The target is a DinB superfamily protein from the Terrabacteria group.

Target sequence: MKATQLSIDTLDRARERFLETLEEMTLDEANTMPQPLIKSVTWLIWHTSRTIDYQISNLAGLSPVWFDGHKEAFRLDLPDDTEDWKHTPQEAAKVIAPSKEVLINYLNAAITRTHNYLENLPEESLSDIIDTSWTPAVTRQVRIVSTIDDAVMHSGQAVYSKRLVLGH

Starting nanobody, numbered sequentially along the chain like the target: QVKLQQSGGGLVQPGGSLRLSCAASESISGNVSLGWYRQAPGNQRELVATINSGGSTNYADSVKGRFTISRDNAKNTVYLQMNNLEPGDTAVYYCNLLKWSGSFKVDFYWGQGTQVTVSS

The two are predicted to dock like this:
């Protein structure tokens, strides 16, 4: 089994967890922050999709899929360079999707980009150094693992956010 | 919040040259990835050029040999020198910065966009 296949399988489990979580909610519930410091399921899916999209597109030498209709579909009242990790509760509350399909479409597009990248990636390139500004230098595999780790983590957070919103 | 302020651009005839600048409000000497992208009306935004922290560059095939990305870390500025411009280079050009903090936190920054128009 290739290391890239393990990465694909792991990412797909995170995708499944997000989609199952979202399926059990109405749109209004998904857009609801359960508490001021707890992100909505919508925010978690958007942030995760955005992280995948930007990091994988950068590795692949492509523009983020965000600009291929997804920005227009979301119509967020936030700038494209909003700082996800530093959102105040007020900023996080502005991450609202107009439909569940908008969320699903962006997540799927980001993951499809990632499947294409990993399926065509030579395994020997996983050790390539891609950023020397860190100690130790960042390899391709470290950036890929970082991307998948973020998705797995937030998909677990989405289950908890759903339970808080639904009360079960 | 890193802010990216773009300058340069404008109207130019085919075969002409322009230099785009993008000044960052924070140091660009580490922990960042820099690039230029462009978007023409009705098209997807596309990569033009990137430069990593070690100075290695990558270019879209359509601009190789004509465009040069460079950085001046002392001025926190990334440049795009565009030579031998063609009508197909007409687009809004965006500078981009990815900033990593910690093992998994990344933030994304975009400049405001600069129009480049190549017309006879």
């Amino acid at each position: 089994m290739k290391a890239t296949q393990l990465s694909i399988d792991t990412l797909d489990r995170a995708r499944e967890r997000f989609l199952e979580t979202l399926e059990e909610m109405t749109l209004d519930e998904a857009n609801t922050m359960p508490q001021p410091l707890i992100k909505s399921v919508t925010w978690l899916i958007w942030h995760t999709s955005r992280t995948i999209d930007y990091q994988i597109s950068n590795l692949a030498g492509l523009s983020p899929v965000w600009f291929d209709g997804h920005k227009e579909a979301f119509r967020l009242d936030l700038p494209d360079d909003t700082e996800d990790w530093k959102h105040t509760p007020q900023e996080a509350a502005k991450v609202i999707a107009p439909s569940k399909e908008v969320l699903i479409n962006y997540l799927n597009a980001a993951i499809t980009r990632t499947h294409n990248y990993l399926e065509n990636l030579p395994e020997e390139s996983l050790s390539d150094i891609i950023d020397t500004s860190w100690t130790p230098a960042v390899t391709r595999q470290v950036r890929i693992v970082s991307t998948i780790d973020d998705a797995v983590m937030h998909s677990g957070q989405a289950v908890y956010s759903k339970r808080l919103v639904l009360g079960h | 919040q890193v802010k990216l302020q773009q300058s340069g651009g404008g109207l130019v005839q085919p075969g002409g040259s322009l230099r785009l600048s993008c000044a960052a409000s924070e140091s660009i000497s580490g922990n960042v990835s820099l690039g230029w992208y462009r978007q023409a009306p009705g098209n997807q935004r596309e990569l033009v050029a990137t430069i990593n922290s070690g100075g290695s560059t990558n270019y879209a095939d359509s601009v190789k040999g004509r465009f040069t990305i460079s950085r001046d870390n002392a001025k926190n500025t990334v440049y795009l020198q565009m030579n031998n411009l063609e009508p197909g280079d007409t687009a809004v050009y965006y500078c981009n910065l990815l900033k990593w903090s910690g093992s998994f936190k990344v933030d994304f920054y975009w400049g405001q966009g600069t129009q480049v128009t190549v017309s006879s």

All structures and effects on binding described here are computed predictions, not experimental measurements.

## Candidate 1: positions 98 and 101

Swapping Leu98 to Phe and Ser101 to Met, both in the binder's CDR3, ranks far lower than the starting design. Leu98 originally rests against target Asn58, while Ser101 only grazes target Trp134. The larger side chains may crowd the interface, but the candidate has no reliable pose to confirm this.

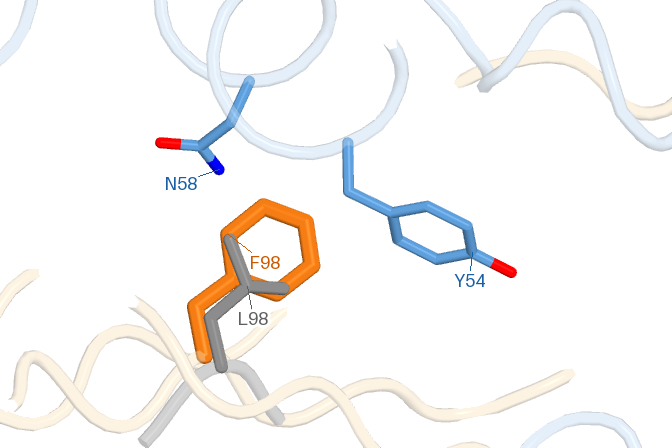
Leu98 to Phe, overlaid on the earlier pose near target Tyr54 and Asn58, with the old side chain gray, the new one orange and target residues blue. Only one of the repeated predictions is pictured each time, with dashes for its possible hydrogen bonds; some don't hold up in repeat predictions, and the text doesn't count them.

## Candidate 2: positions 30 and 103

With Gly30 to Arg in CDR1 and Ser103 to Pro in CDR3, the design ranks higher. Arg30 hydrogen-bonds to the backbone of target Ser133, which glycine only brushes. Pro103 keeps the backbone hydrogen bond to target Ser146 and may stiffen the loop, although binder Ser53 loses its bond to target Asp131. Either swap could explain the gain, and both carry forward in the best design so far.

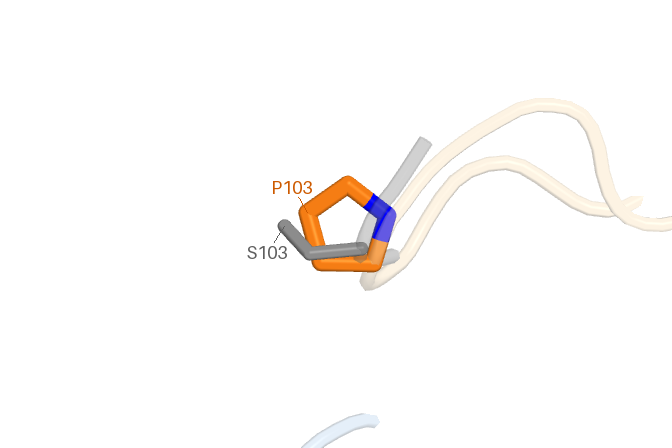
Ser103 to Pro, with no target residue close enough to draw.

## Candidate 3: positions 108 and 109

Phe108 to Trp and Tyr109 to Val, at the end of CDR3, rank far lower. Phe108 lies against target Arg50, Thr51 and Tyr54. Tyr109 contacts target Asp81 and Glu83, hydrogen-bonding to the latter. No dependable pose emerges, but valine cannot make that side-chain bond, and tryptophan may be too bulky.

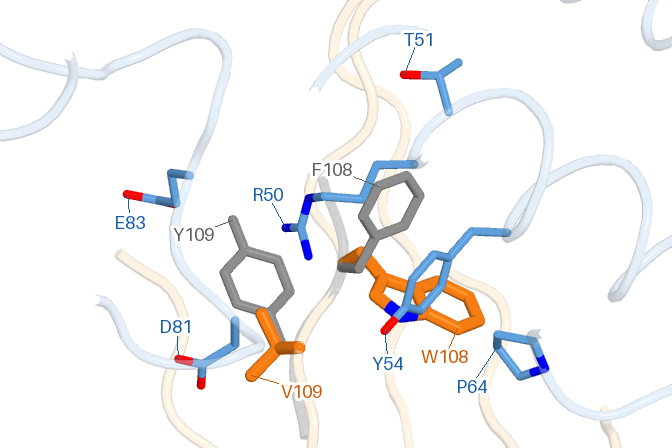
Phe108 to Trp and Tyr109 to Val, overlaid on the earlier pose near target Arg50, Tyr54, Asp81 and Glu83.

## Candidate 4: positions 30 and 98

The pairing of Arg30 to Ser with Leu98 to Glu ranks far lower. Ser30 loses the bond to target Ser133. Glu98 leaves leucine's site against target Tyr54 and Asn58 and bonds to target Ser63 instead. The binder shifts, breaking the hydrogen bonds from its Gln1 to target Asp81 and its Ser33 to target Asn58. A charge may be poorly suited to leucine's site.

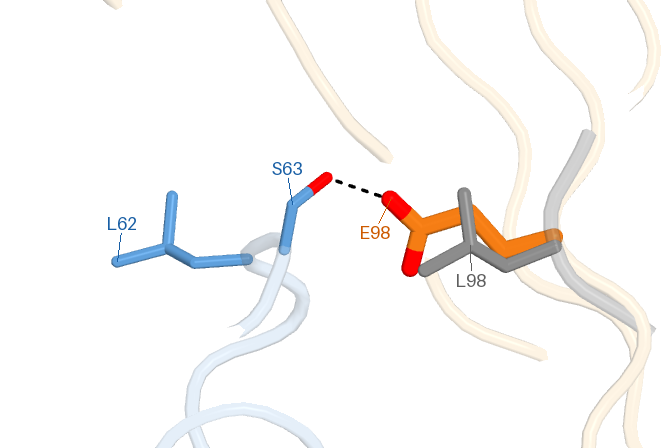
Leu98 to Glu near target Leu62 and Ser63, with the old binder overlaid on the new pose.

## Candidate 5: positions 104 and 108

This candidate combines Phe104 to Glu with Phe108 to Leu and ranks far lower. Phe104 has hydrophobic partners in target Trp85 and Met153, whereas Glu104 sits near target Asp149 and Asp150, where repulsion is likely. Leu108 still meets target Tyr54, but the binder's framework Trp110 loses its hold on that residue.

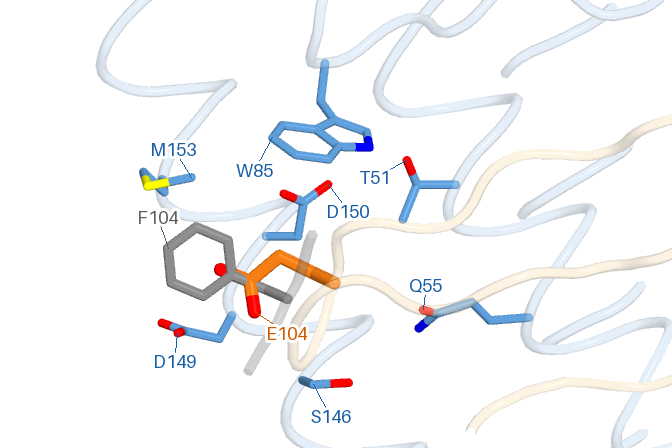
Phe104 to Glu among target Trp85, Asp149, Asp150 and Met153.

## Candidate 6: positions 105 and 109

Changing Lys105 to Ala and Tyr109 to Asn in CDR3 gives a far lower rank. Lysine's long chain lies against target Trp85, a contact alanine does not keep. Asn109 finds no lasting partner in place of target Asp81 and Glu83. The binder adopts another pose, perhaps because the shorter side chains cannot hold the original one.

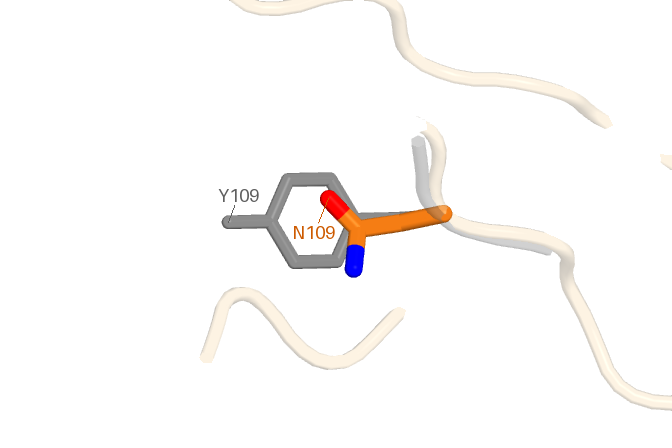
Tyr109 to Asn, with the old binder overlaid on the new pose and no target residue within drawing range.

## Candidate 7: positions 100 and 105

Trp100 to Asp with Lys105 to Tyr, both in CDR3, ranks far lower. Trp100 hydrogen-bonds to target Gln55 and presses against target Trp134 and Arg143. Aspartate lacks both its broad ring and its hydrogen-bond donor. The pose is too uncertain to show whether Tyr105 still meets target Trp85.

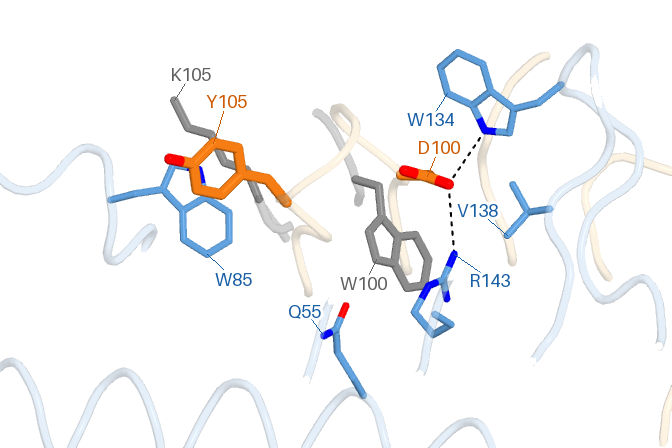
Trp100 to Asp and Lys105 to Tyr, with target Gln55, Trp85, Trp134 and Arg143.

## Candidate 8: positions 30 and 100

Returning Arg30 to Gly while swapping Trp100 to Phe ranks far lower. Phe100 still touches target Gln55 and Arg143, but it loses target Trp134 and has no ring NH to bond with the glutamine. Gly30 gives up the hydrogen bond to target Ser133. Both losses may contribute.

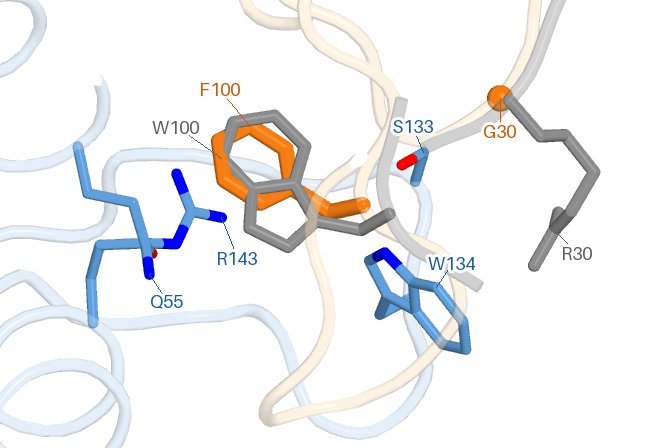
Trp100 to Phe and Arg30 to Gly beside target Gln55, Ser133, Trp134 and Arg143.

## Candidate 9: positions 31 and 100

With Asn31 to Phe in CDR1 and Trp100 to Glu, the design ranks lower. Asn31 hydrogen-bonds to target Ser133 and Trp134, whereas Phe31 makes only glancing contacts. Glu100 forms a salt bridge with target Arg143 and bonds to target Trp134, but it loses target Gln55 and approaches the negative charge of target Asp131. The salt bridge apparently does not cover the combined costs.

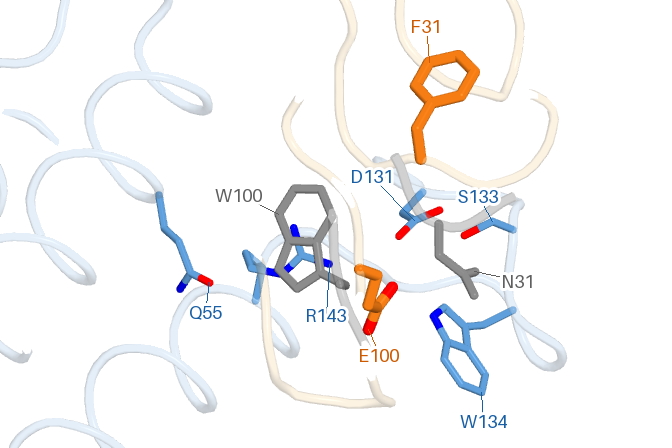
Trp100 to Glu and Asn31 to Phe among target Gln55, Asp131, Ser133, Trp134 and Arg143.

## Candidate 10: positions 53 and 109

Ser53 to Ala in CDR2, together with Tyr109 to Trp, ranks lower. The binder settles differently, and neither new residue keeps a stable target contact. Ser53 only skims target Asp131 and Ser133, so the likelier cost is losing tyrosine's bond to target Glu83. An aromatic ring alone may not suffice there.

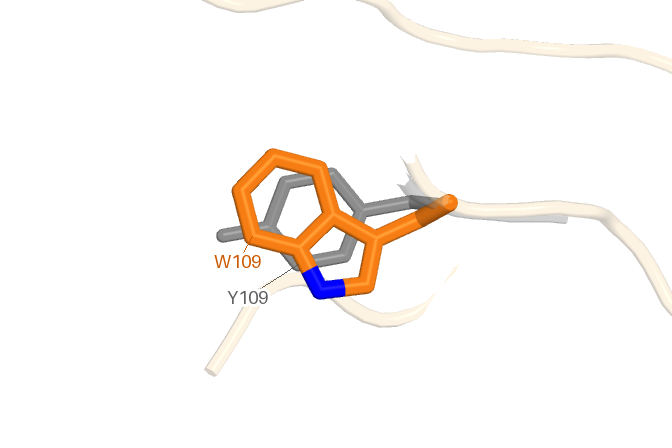
Tyr109 to Trp, with the old binder overlaid on the new pose and no target residue near enough to show.

## Candidate 11: positions 31 and 104

A far lower rank follows Asn31 to Asp and Phe104 to Leu. Aspartate adds a charge and removes a donor beside target Ser133 and Trp134. Leucine offers target Trp85 and Met153 no aromatic face. Without a trustworthy pose, both explanations remain tentative.

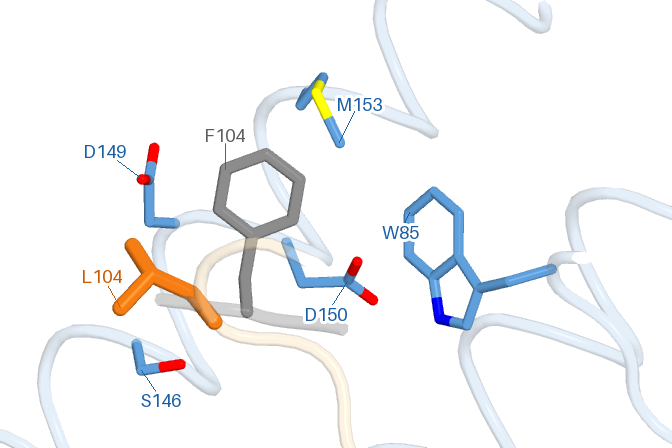
Phe104 to Leu, overlaid on the earlier pose near target Trp85, Ser146 and Met153.

## Candidate 12: positions 31 and 102

Asn31 to Glu, paired with Gly102 to Ser in CDR3, ranks far lower. Glu31 keeps the backbone bond to target Ser133 and still touches target Trp134, but no longer hydrogen-bonds to it. Ser102, like glycine, only brushes that tryptophan. Binder Pro103 trades its bond to target Ser146 for contact with the same ring, and binder Trp100 loses its bond to target Gln55. These lost bonds may explain the drop.

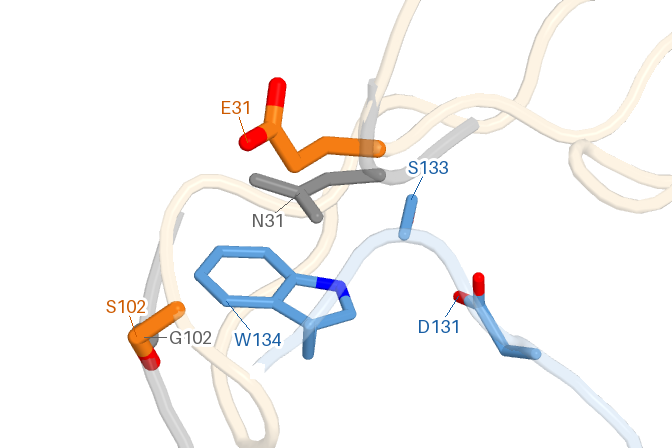
Asn31 to Glu and Gly102 to Ser near target Asp131, Ser133 and Trp134.

## Candidate 13: positions 31 and 53

Swapping Asn31 to Thr and Ser53 to Gln ranks far lower. Threonine may not reproduce asparagine's bonding to target Trp134, and glutamine needs more room than serine beside target Asp131 and Ser133. The candidate cannot be placed reliably, so the cause stays open.

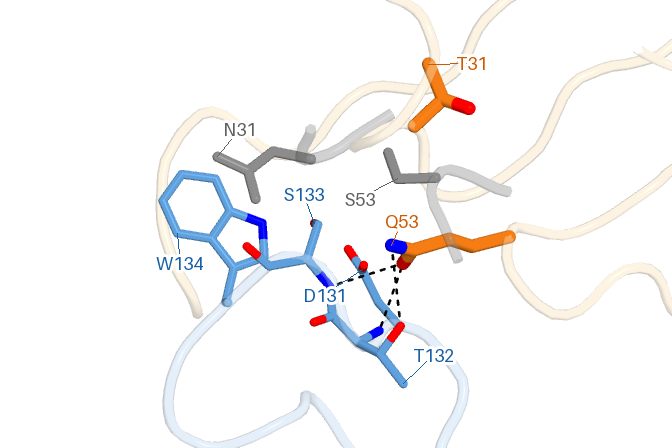
Ser53 to Gln and Asn31 to Thr along target Asp131, Thr132, Ser133 and Trp134.

## Candidate 14: positions 30 and 58

Arg30 to Gly with the binder's Asn58 to Tyr, in CDR2, ranks far lower. Glycine removes the side chain at a position that bonds to target Ser133, and tyrosine adds bulk where asparagine just reaches target Gly61. No convincing pose is available to separate the effects.

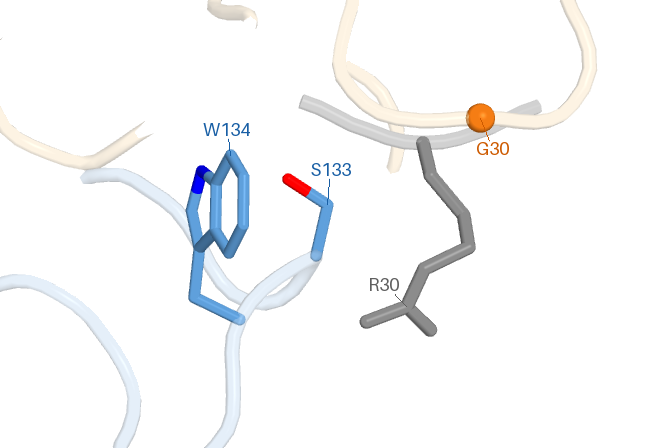
Arg30 to Gly beside target Ser133 and Trp134.

## Candidate 15: positions 33 and 50

With Ser33 to Gly in CDR1 and Thr50 to Ile in CDR2, the candidate ranks far lower. Glycine lacks the hydroxyl with which Ser33 can bond to target Asn58. Thr50 has no persistent target contact and the new pose is uncertain, so contacts say little about isoleucine.

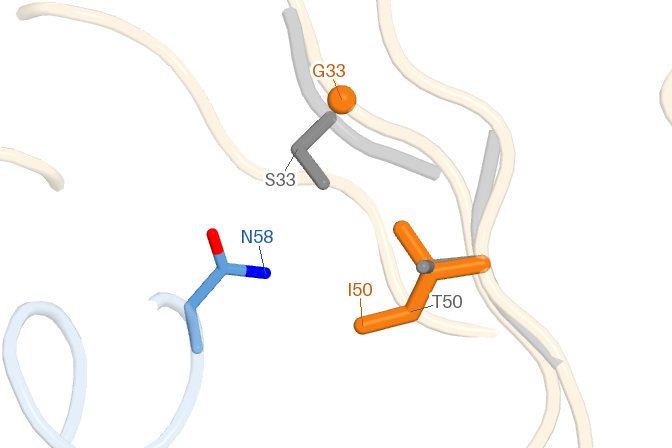
Thr50 to Ile and Ser33 to Gly, overlaid on the earlier pose near target Asn58.

## Candidate 16: positions 54 and 102

Combining Gly54 to Leu in CDR2 with Gly102 to Ser ranks higher. Where glycine hardly meets the target, Leu54 nestles against target Ile129, Ile130 and Thr132, a loop surface suited to a hydrophobic side chain. Binder Pro103 again trades target Ser146 for target Trp134, and binder Asn52 loses a bond to the backbone of target Ile130. Ser102 remains peripheral and also appears in candidate 12, so leucine is the likelier source of the gain. Both swaps join the best design so far.

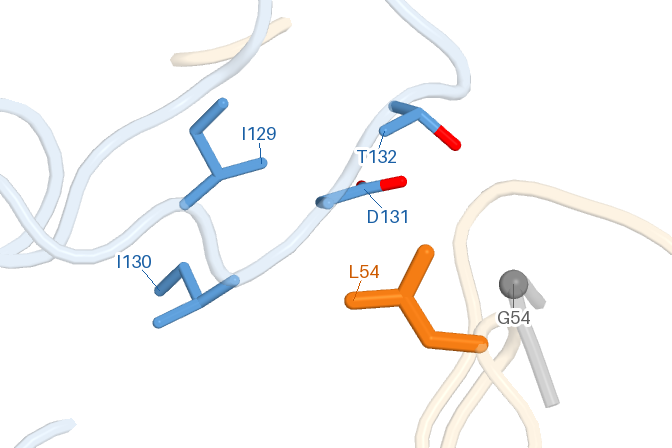
Gly54 to Leu against target Ile129, Ile130, Asp131 and Thr132.

## Candidate 17: positions 99 and 108

Lys99 to Arg and Phe108 to Val, both in CDR3, rank higher and are kept. Neither residue at position 99 holds a target contact. Val108 retains target Tyr54 but lets go of target Arg50, and binder Asp107 no longer sits near the like charge of target Glu83. Reduced repulsion may help, though the contacts do not fully explain the gain.

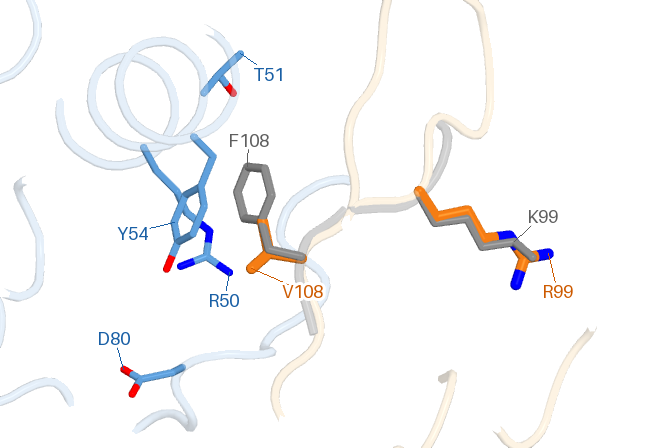
Phe108 to Val and Lys99 to Arg, with target Arg50, Thr51, Tyr54 and Asp80.

## What the predictions favor

Candidate 17 is the best overall, ranking far higher than the start, with a confidently predicted interface. It carries Arg30, Leu54, Arg99, Ser102, Pro103 and Val108.

Final sequence: QVKLQQSGGGLVQPGGSLRLSCAASESISRNVSLGWYRQAPGNQRELVATINSLGSTNYADSVKGRFTISRDNAKNTVYLQMNNLEPGDTAVYYCNLLRWSSPFKVDVYWGQGTQVTVSS

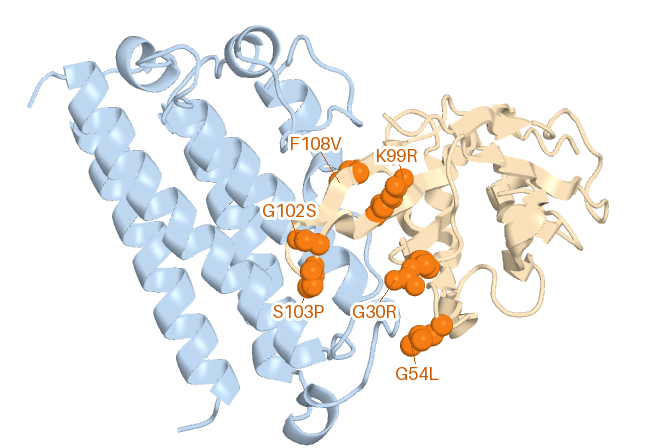
The final complex, with the target pale blue, the binder pale orange and side chains that differ from the start as orange spheres.

Because the swaps come in pairs, preferences at single positions are inferences. Along the target's loop from Ile129 to Trp134, the predictions favor hydrogen bonding from binder Arg30 and Asn31, a small polar residue at 53 and a hydrophobic one at 54.

Against the target's helices, they favor binder Leu98 and Ser33 at target Asn58, and binder Trp100, whose ring covers target Arg143 and bonds to target Gln55. Binder Trp110 and Val108 meet target Tyr54, so position 108 need not be aromatic. Binder Phe104, which ends up against target Ser146, is best left aromatic. Binder Lys105 supplies a long chain for target Trp85, and binder Tyr109 a ring and hydroxyl for target Asp81 and Glu83.

The predictions argue against acidic side chains at binder positions 31, 98, 100 and 104, and against removing the hydrogen-bonding groups at 30, 31, 33, 100 and 109. They favor keeping these anchors while adding hydrophobic contact beside target Ile130.